A nanobody against a putative lumazine-binding protein

The nanobody covers a mixed surface on its target, a putative lumazine-binding protein from Pseudomonadota. Strands supply aromatic and aliphatic side chains, while the neighbouring helices and loops add many polar and charged groups. All structures and binding effects described here are computed, and none is measured.

Target sequence: MNEIQTIATAINGYFDLMYEADDSRFPDVFHEASLIHGLREGKLTAWSASEFRDVMRNRPSPASLKSPRDQEILSIEHTLPDLASAKVRVRIGQIGFLDHLTYHRVDGKWLVTSKAFHVAQIFPTGS

Starting nanobody: QVQLQESGGGLVQPGGSLRLSCAASGFTFPPDAMGWFRQAPGKEREFVAASNQLISTTNYADSVKGRFTISTDNAKNTVYLQMNSLNSGDTAVYYCAATWGYGDRESNPKVYKYWGQGTQVTVSS

Folding the sequences together gives this model.
């Protein structure tokens, strides 16, 4: 059994959630106790899972806008049976994010328990 | 429920100035982007100006560059549109719009989930 492939499958679920923003799938990707941090204008933002879920609800999904889908797994690190991390790029509209994701295996499922994001690039209008 | 409330519209002479305001409320976190659109009778809604706080950008339609200035007061969750050197082509209903997490050049109305009711600006000779 290849646990890296299992974690990569979980990350693909994360990418699907970011693109489709299907709210019913949020608990399949994020643990309810997860924390999300990011820098915005040099200020640290900290969200609970429920707050981040609300952020996603308050915008149209990239899929609904037929936005280009652009995502990549940069690295996966699996060091203990129930602990992993990943670095990924994900496009949301015209903003490319770099995300650091911490995963725990909870009740047999790999769930995000921490997300740190940063704006990494801005895509030109029309691309 | 997120709500946007425009104010400051009215009647103004050509060459005059007007400042529109839009207060946003009913959210857990402030919007990342706020913008202004306008619609004249018989025409499609068109982009005027937008500010994106996530990426620190502003964008203007070519027809208003140099005459209009968008600004924000984050403490009040309010965006302003200062309109100078007004002409009859600026007569329209002006709409405020808000969204989260999208890029610069927020000229596409489809990226905005929330809209105000609009405020009328009339430039008469």
């Amino acid at each position: 059994m290849n646990e890296i492939q299992t974690i990569a499958t979980a990350i693909n679920g994360y990418f699907d959630l970011m693109y489709e923003a299907d709210d019913s799938r949020f608990p399949d990707v994020f643990h309810e106790a997860s924390l999300i941090h990011g820098l915005r204008e040099g200020k640290l933002t900290a969200w609970s899972a429920s707050e981040f879920r609300d952020v996603m609800r308050n915008r149209p999904s990239p899929a609904s806008l037929k936005s280009p889908r652009d995502q990549e797994i940069l690295s996966i690190e699996h060091t203990l049976p129930d602990l992993a991390s990943a670095k990924v790029r994900v496009r949301i509209g015209q903003i490319g994010f770099l995300d650091h994701l911490t995963y725990h295996r909870v009740d047999g499922k790999w769930l995000v328990t921490s997300k740190a994001f940063h704006v990494a690039q801005i895509f030109p209008t029309g691309s | 429920q997120v709500q946007l409330q425009e104010s400051g519209g009215g009647l103004v002479q050509p060459g005059g100035s007007l400042r529109l305001s839009c207060a946003a409320s009913g959210f857990t976190f402030p919007p990342d982007a706020m913008g202004w659109f306008r619609q004249a009778p018989g025409k499609e809604r068109e982009f005027v100006a937008a500010s994106n706080q996530l990426i620190s950008t502003t964008n203007y339609a070519d027809s208003v560059k140099g005459r209009f200035t968008i600004s924000t007061d984050n403490a009040k969750n309010t965006v302003y549109l200062q309109m100078n050197s007004l002409n009859s082509g600026d007569t329209a209903v002006y709409y405020c719009a808000a969204t989260w997490g999208y890029g610069d050049r927020e000229s596409n109305p489809k990226v905005y989930k929330y809209w105000g009711q609009g405020t009328q600006v009339t430039v008469s000779s």

Residues are numbered sequentially along each chain, without an antibody numbering scheme. Each round alters the best design so far, and every change is in the binder.

1. With F29V+R105Y, binding is expected to increase relative to the starting design. In CDR1, valine keeps the phenylalanine's contacts with target W47 and E51 and adds V55. In CDR3, the arginine lies against target T125, whereas the tyrosine rests on Q94 and hydrogen-bonds to it. Either a better nonpolar fit or the new polar contact could be responsible, since neither change is tested alone. Both are carried forward.

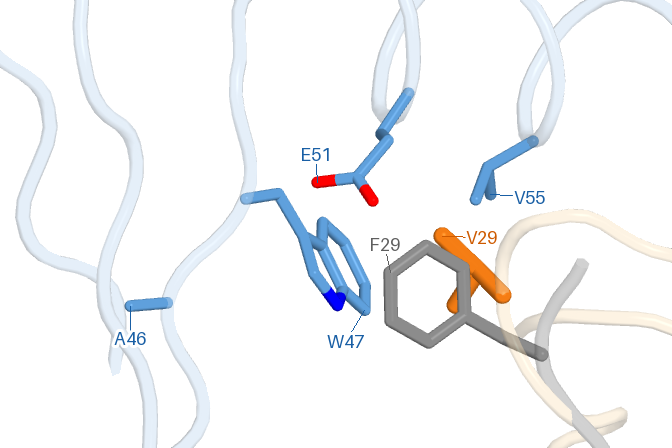
F29V beside target W47, E51 and V55, with the old side chain gray, the new one orange and target residues blue. Throughout, dashed lines are the polar contacts of just the one model drawn; the text follows the consensus of the predictions, so the two can differ.

2. Upon D32H, the complex is predicted to form less readily. The CDR1 aspartate makes a salt bridge with target R40, while histidine only grazes R40 and W47. Histidine offers no negative charge to the arginine, which probably explains the loss. The binder keeps D32.

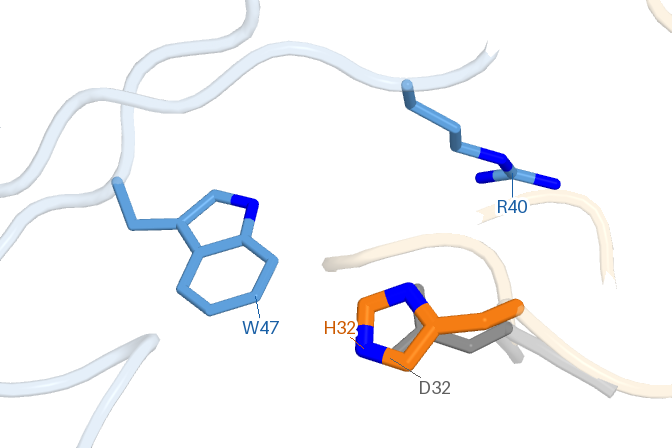
D32H with target R40 and W47.

3. Q53R seems, in the model, to help binding. Glutamine at this CDR2 position lies against target E41. Arginine preserves that contact and adds a hydrogen bond between the two backbones, while binder L54 gains contact with target R40 and binder W100 with W47. The new positive charge sits close to R40 and no salt bridge with E41 appears, so the benefit may come from better seating of the loops. R53 is retained.

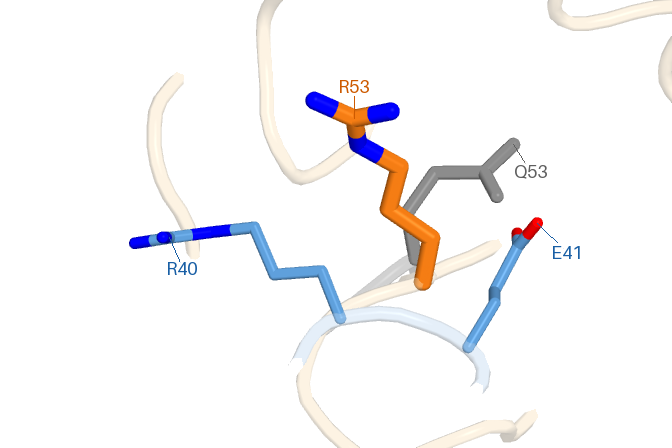
Q53R with target R40 and E41.

4. In this binder, D104G reduces predicted binding. The CDR3 aspartate contacts and hydrogen-bonds to both target Q94 and T125, whereas glycine scarcely reaches Q94. Binder G103 gains a backbone hydrogen bond to Q94, but Y102 loses one. Removing the side chain plausibly loosens this stretch of the loop, and D104 stays.

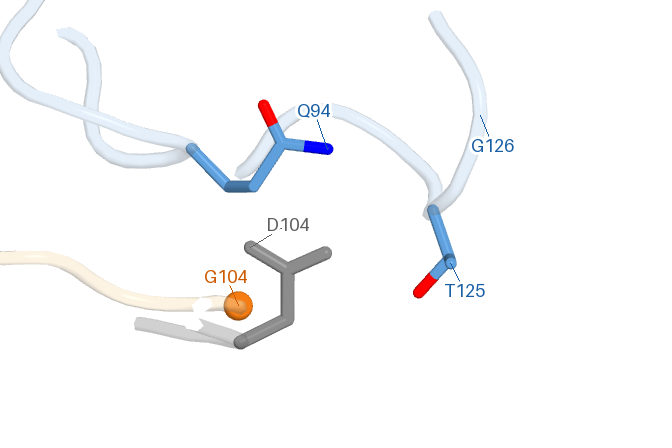
D104G with target Q94 and T125.

5. Against the best design so far, Y114F wins on predicted affinity. Both rings at this CDR3 position lie against target N58, but phenylalanine lacks the hydroxyl and gives up the hydrogen bond to it. Elsewhere, binder Y105 gains contact with target L65, and binder R53 no longer crowds target R40. These adjustments may outweigh a bond that water could also supply. F114 is carried forward.

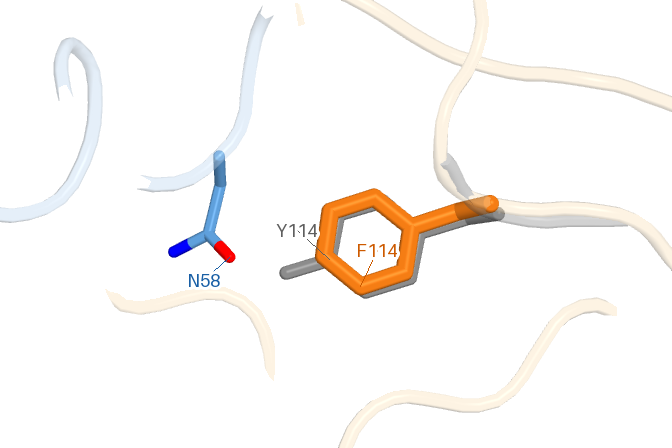
Y114F with target N58.

6. With P30D, binding is expected to decrease. The CDR1 proline only brushes target W47, and aspartate brings a backbone hydrogen bond to R40 but no salt bridge. Meanwhile binder T28 loses its hydrogen bond to target D54, and binder W100 leaves W47. Proline may matter more for shaping the loop than for touching the target, and it is kept.

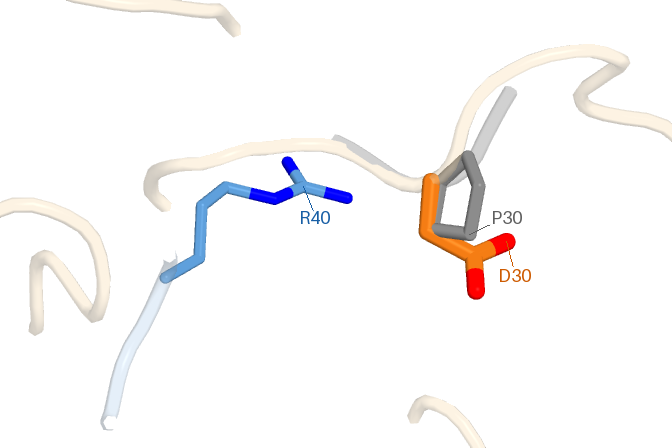
P30D with target R40.

7. Upon V29A, the modelled complex forms less readily. Valine in CDR1 reaches target W47 and E51, while alanine reaches only W47. A single methyl group is probably too small to cover this patch. V29 stays, although the result does not establish that valine is better than the original phenylalanine.

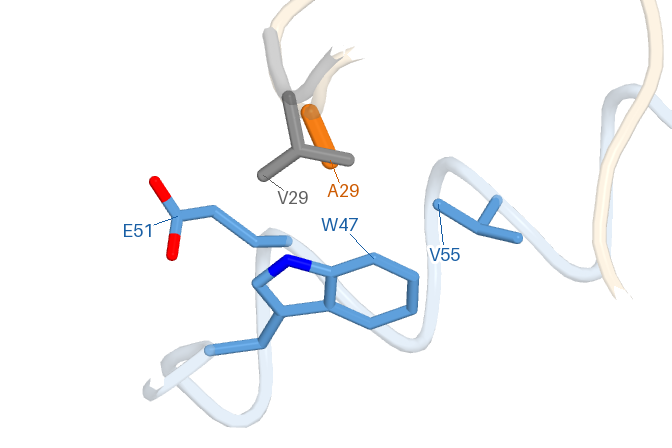
V29A with target W47, E51 and V55.

8. I55M is predicted to hurt binding. The CDR2 isoleucine meets a nonpolar cluster of target I95, V119 and I122, and methionine misses V119. Both side chains are hydrophobic, so the compact, branched shape of isoleucine likely fits better than a flexible chain. The binder retains I55.

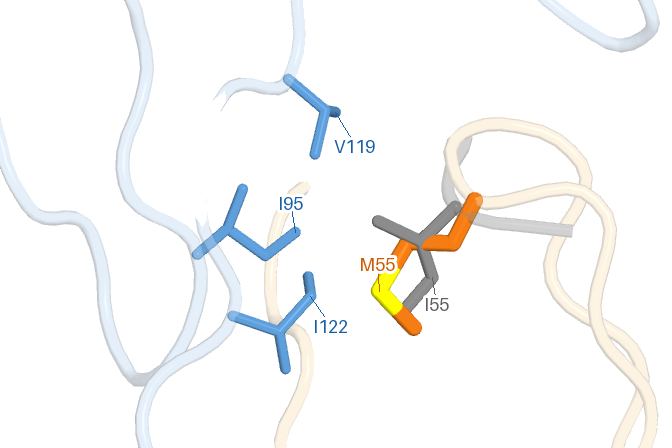
I55M with target I95, V119 and I122.

9. G103N lowers the computed binding. Glycine in CDR3 makes only glancing contact with target Q94 and I95. Asparagine lies against Q94, but binder Y102 loses its backbone hydrogen bond to that residue, and binder Y105 leaves target L65. A side chain here may disturb the close approach of the two backbones, so the added contact comes at a cost. G103 remains.

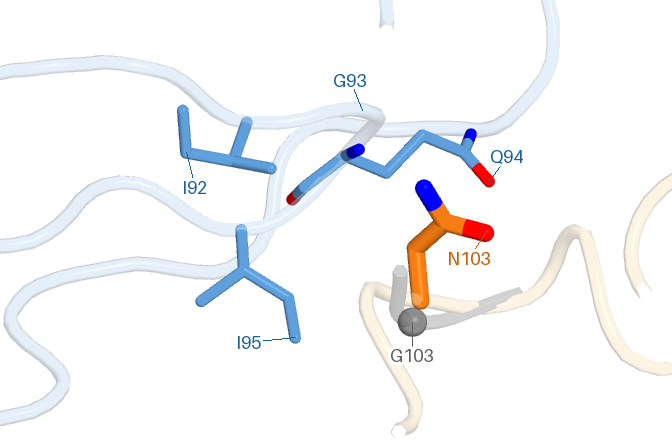
G103N with target G93, Q94 and I95.

10. Against the best design so far, D32K loses heavily on predicted affinity. The CDR1 salt bridge with target R40 gives way to one with E41, and the binder shifts on the surface. Binder L54 loses target F97 and V119. Together with round 2, this suggests that the pairing with R40 helps position the nanobody, and that another salt bridge cannot simply replace it. D32 is kept.

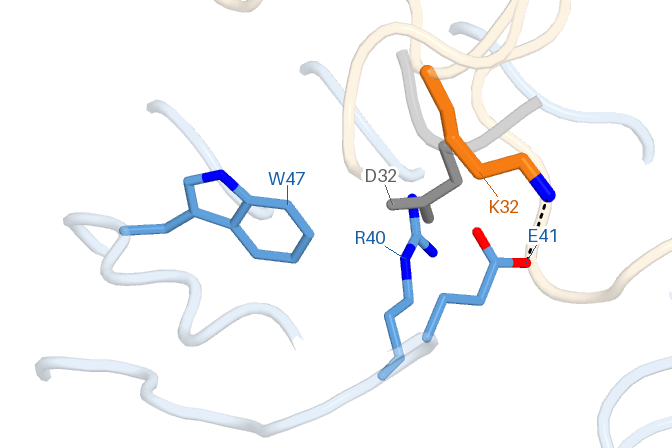
D32K with target R40, E41 and W47.

11. With L54V, binding is expected to fall sharply. The CDR2 leucine fits against target R40, F97, F117 and V119. Valine, one carbon shorter, has only faint contact with R40, I95 and V119, and the adjacent binder I55 also loses V119. This largely nonpolar site appears to need the reach of leucine, which stays.

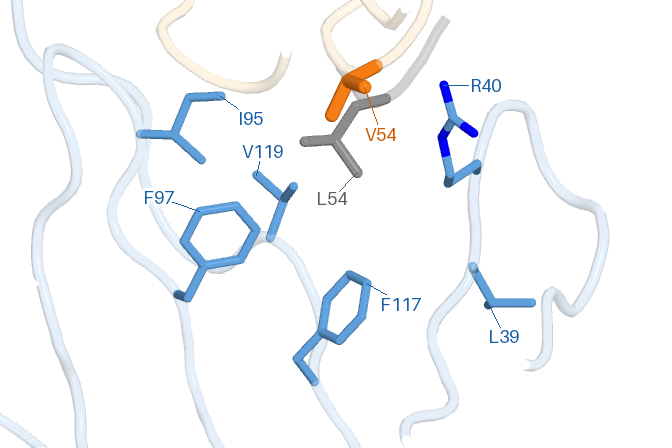
L54V with target R40, F97, F117 and V119.

12. Upon T99Q, the complex is predicted to form less readily. The CDR3 threonine is only marginally in touch with target R59, and glutamine finds no lasting partner. Binder W100 loses target W47, and binder Y102 loses its backbone bond to Q94. The direct contacts explain little, so the effect may pass through loop shape. T99 is retained.

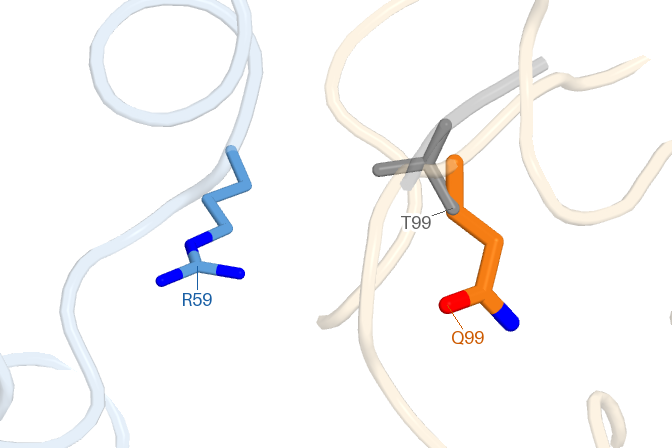
T99Q with target R59.

13. A33V+D104G seems to make little difference to predicted binding. Neither alanine nor valine at CDR1 position 33 holds a contact with the target. Glycine in CDR3 again removes the hydrogen bond to target T125, while binder W100 gains a backbone hydrogen bond to target R59. D104G alone is unfavorable in round 4, but this design also carries F114, so compensation by A33V is unproven. Neither change is adopted.

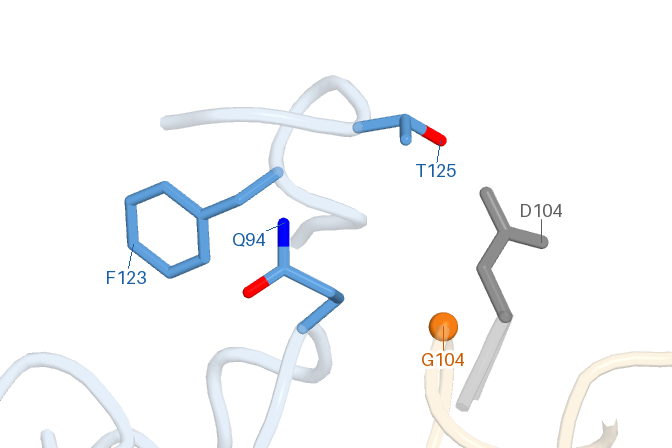
D104G with target Q94 and T125.

14. In this binder, G101N+G103R greatly reduces predicted binding. Both CDR3 glycines have only light contact with the target. Asparagine adds a hydrogen bond to target R59 and arginine lies against I95 and I122, yet binder Y102 loses its backbone bond to Q94, as in round 9. Loop distortion or a charge beside nonpolar residues could be at fault, and the two changes cannot be separated. Both glycines stay.

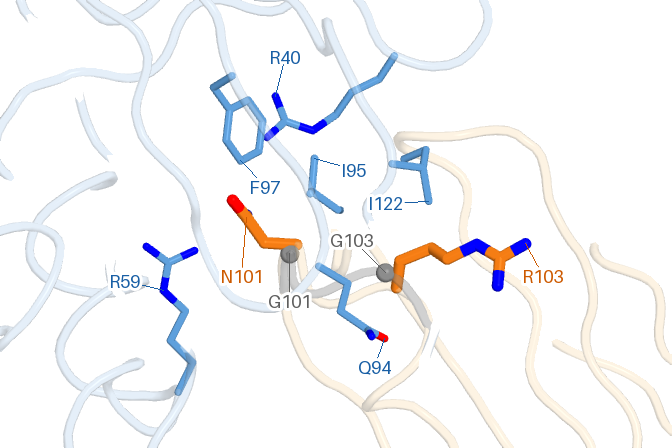
G101N+G103R with target R59, Q94, I95 and I122.

15. Against the best design so far, V111Y loses by a wide margin on predicted affinity. Valine in CDR3 touches target L65, and tyrosine extends to P60 as well. Other loops give up contacts: binder T28 with target D54, binder L54 with R40, and binder I55 with V119. The larger ring may nudge the whole nanobody out of its fit. V111 is kept.

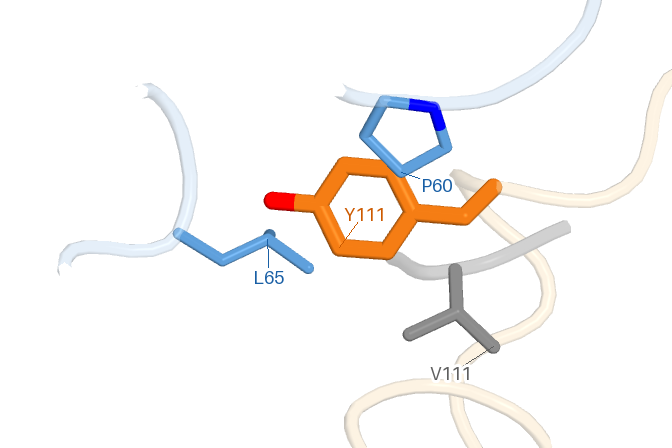
V111Y with target P60 and L65.

The best design overall is the one from round 5, carrying F29V+Q53R+R105Y+Y114F. It is predicted to bind far better than the starting nanobody, and its interface is modelled with confidence.

Final nanobody: QVQLQESGGGLVQPGGSLRLSCAASGFTVPPDAMGWFRQAPGKEREFVAASNRLISTTNYADSVKGRFTISTDNAKNTVYLQMNSLNSGDTAVYYCAATWGYGDYESNPKVYKFWGQGTQVTVSS

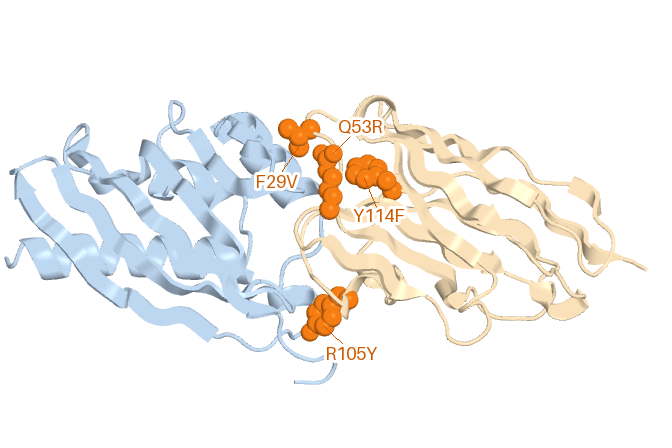
The final complex, with the target pale blue, the binder pale orange and side chains that differ from the start as orange spheres.

The predictions favor a binder with aspartate at 32 to pair with target R40, and with leucine at 54 and isoleucine at 55 to cover the nonpolar patch of target I95, F97, F117, V119 and I122. They prefer arginine to glutamine at 53, beside target E41, and more than alanine at 29, against target W47 and E51. In CDR3, aromatic rings carry much of the modelled interface: W100 and F114 meet target N58, while Y102 and Y105 meet target L65 and G93. The case for binder D104 is less firm, and Y105 is tested only alongside V29.

The predictions disfavor removing the negative charge at binder position 32, shortening 54, unbranching 55 or placing a bulky ring at 111. They also favor leaving P30, T99 and the CDR3 glycines at 101 and 103 in place, probably because preserving the fit of the loops is worth more on this surface than an extra local contact.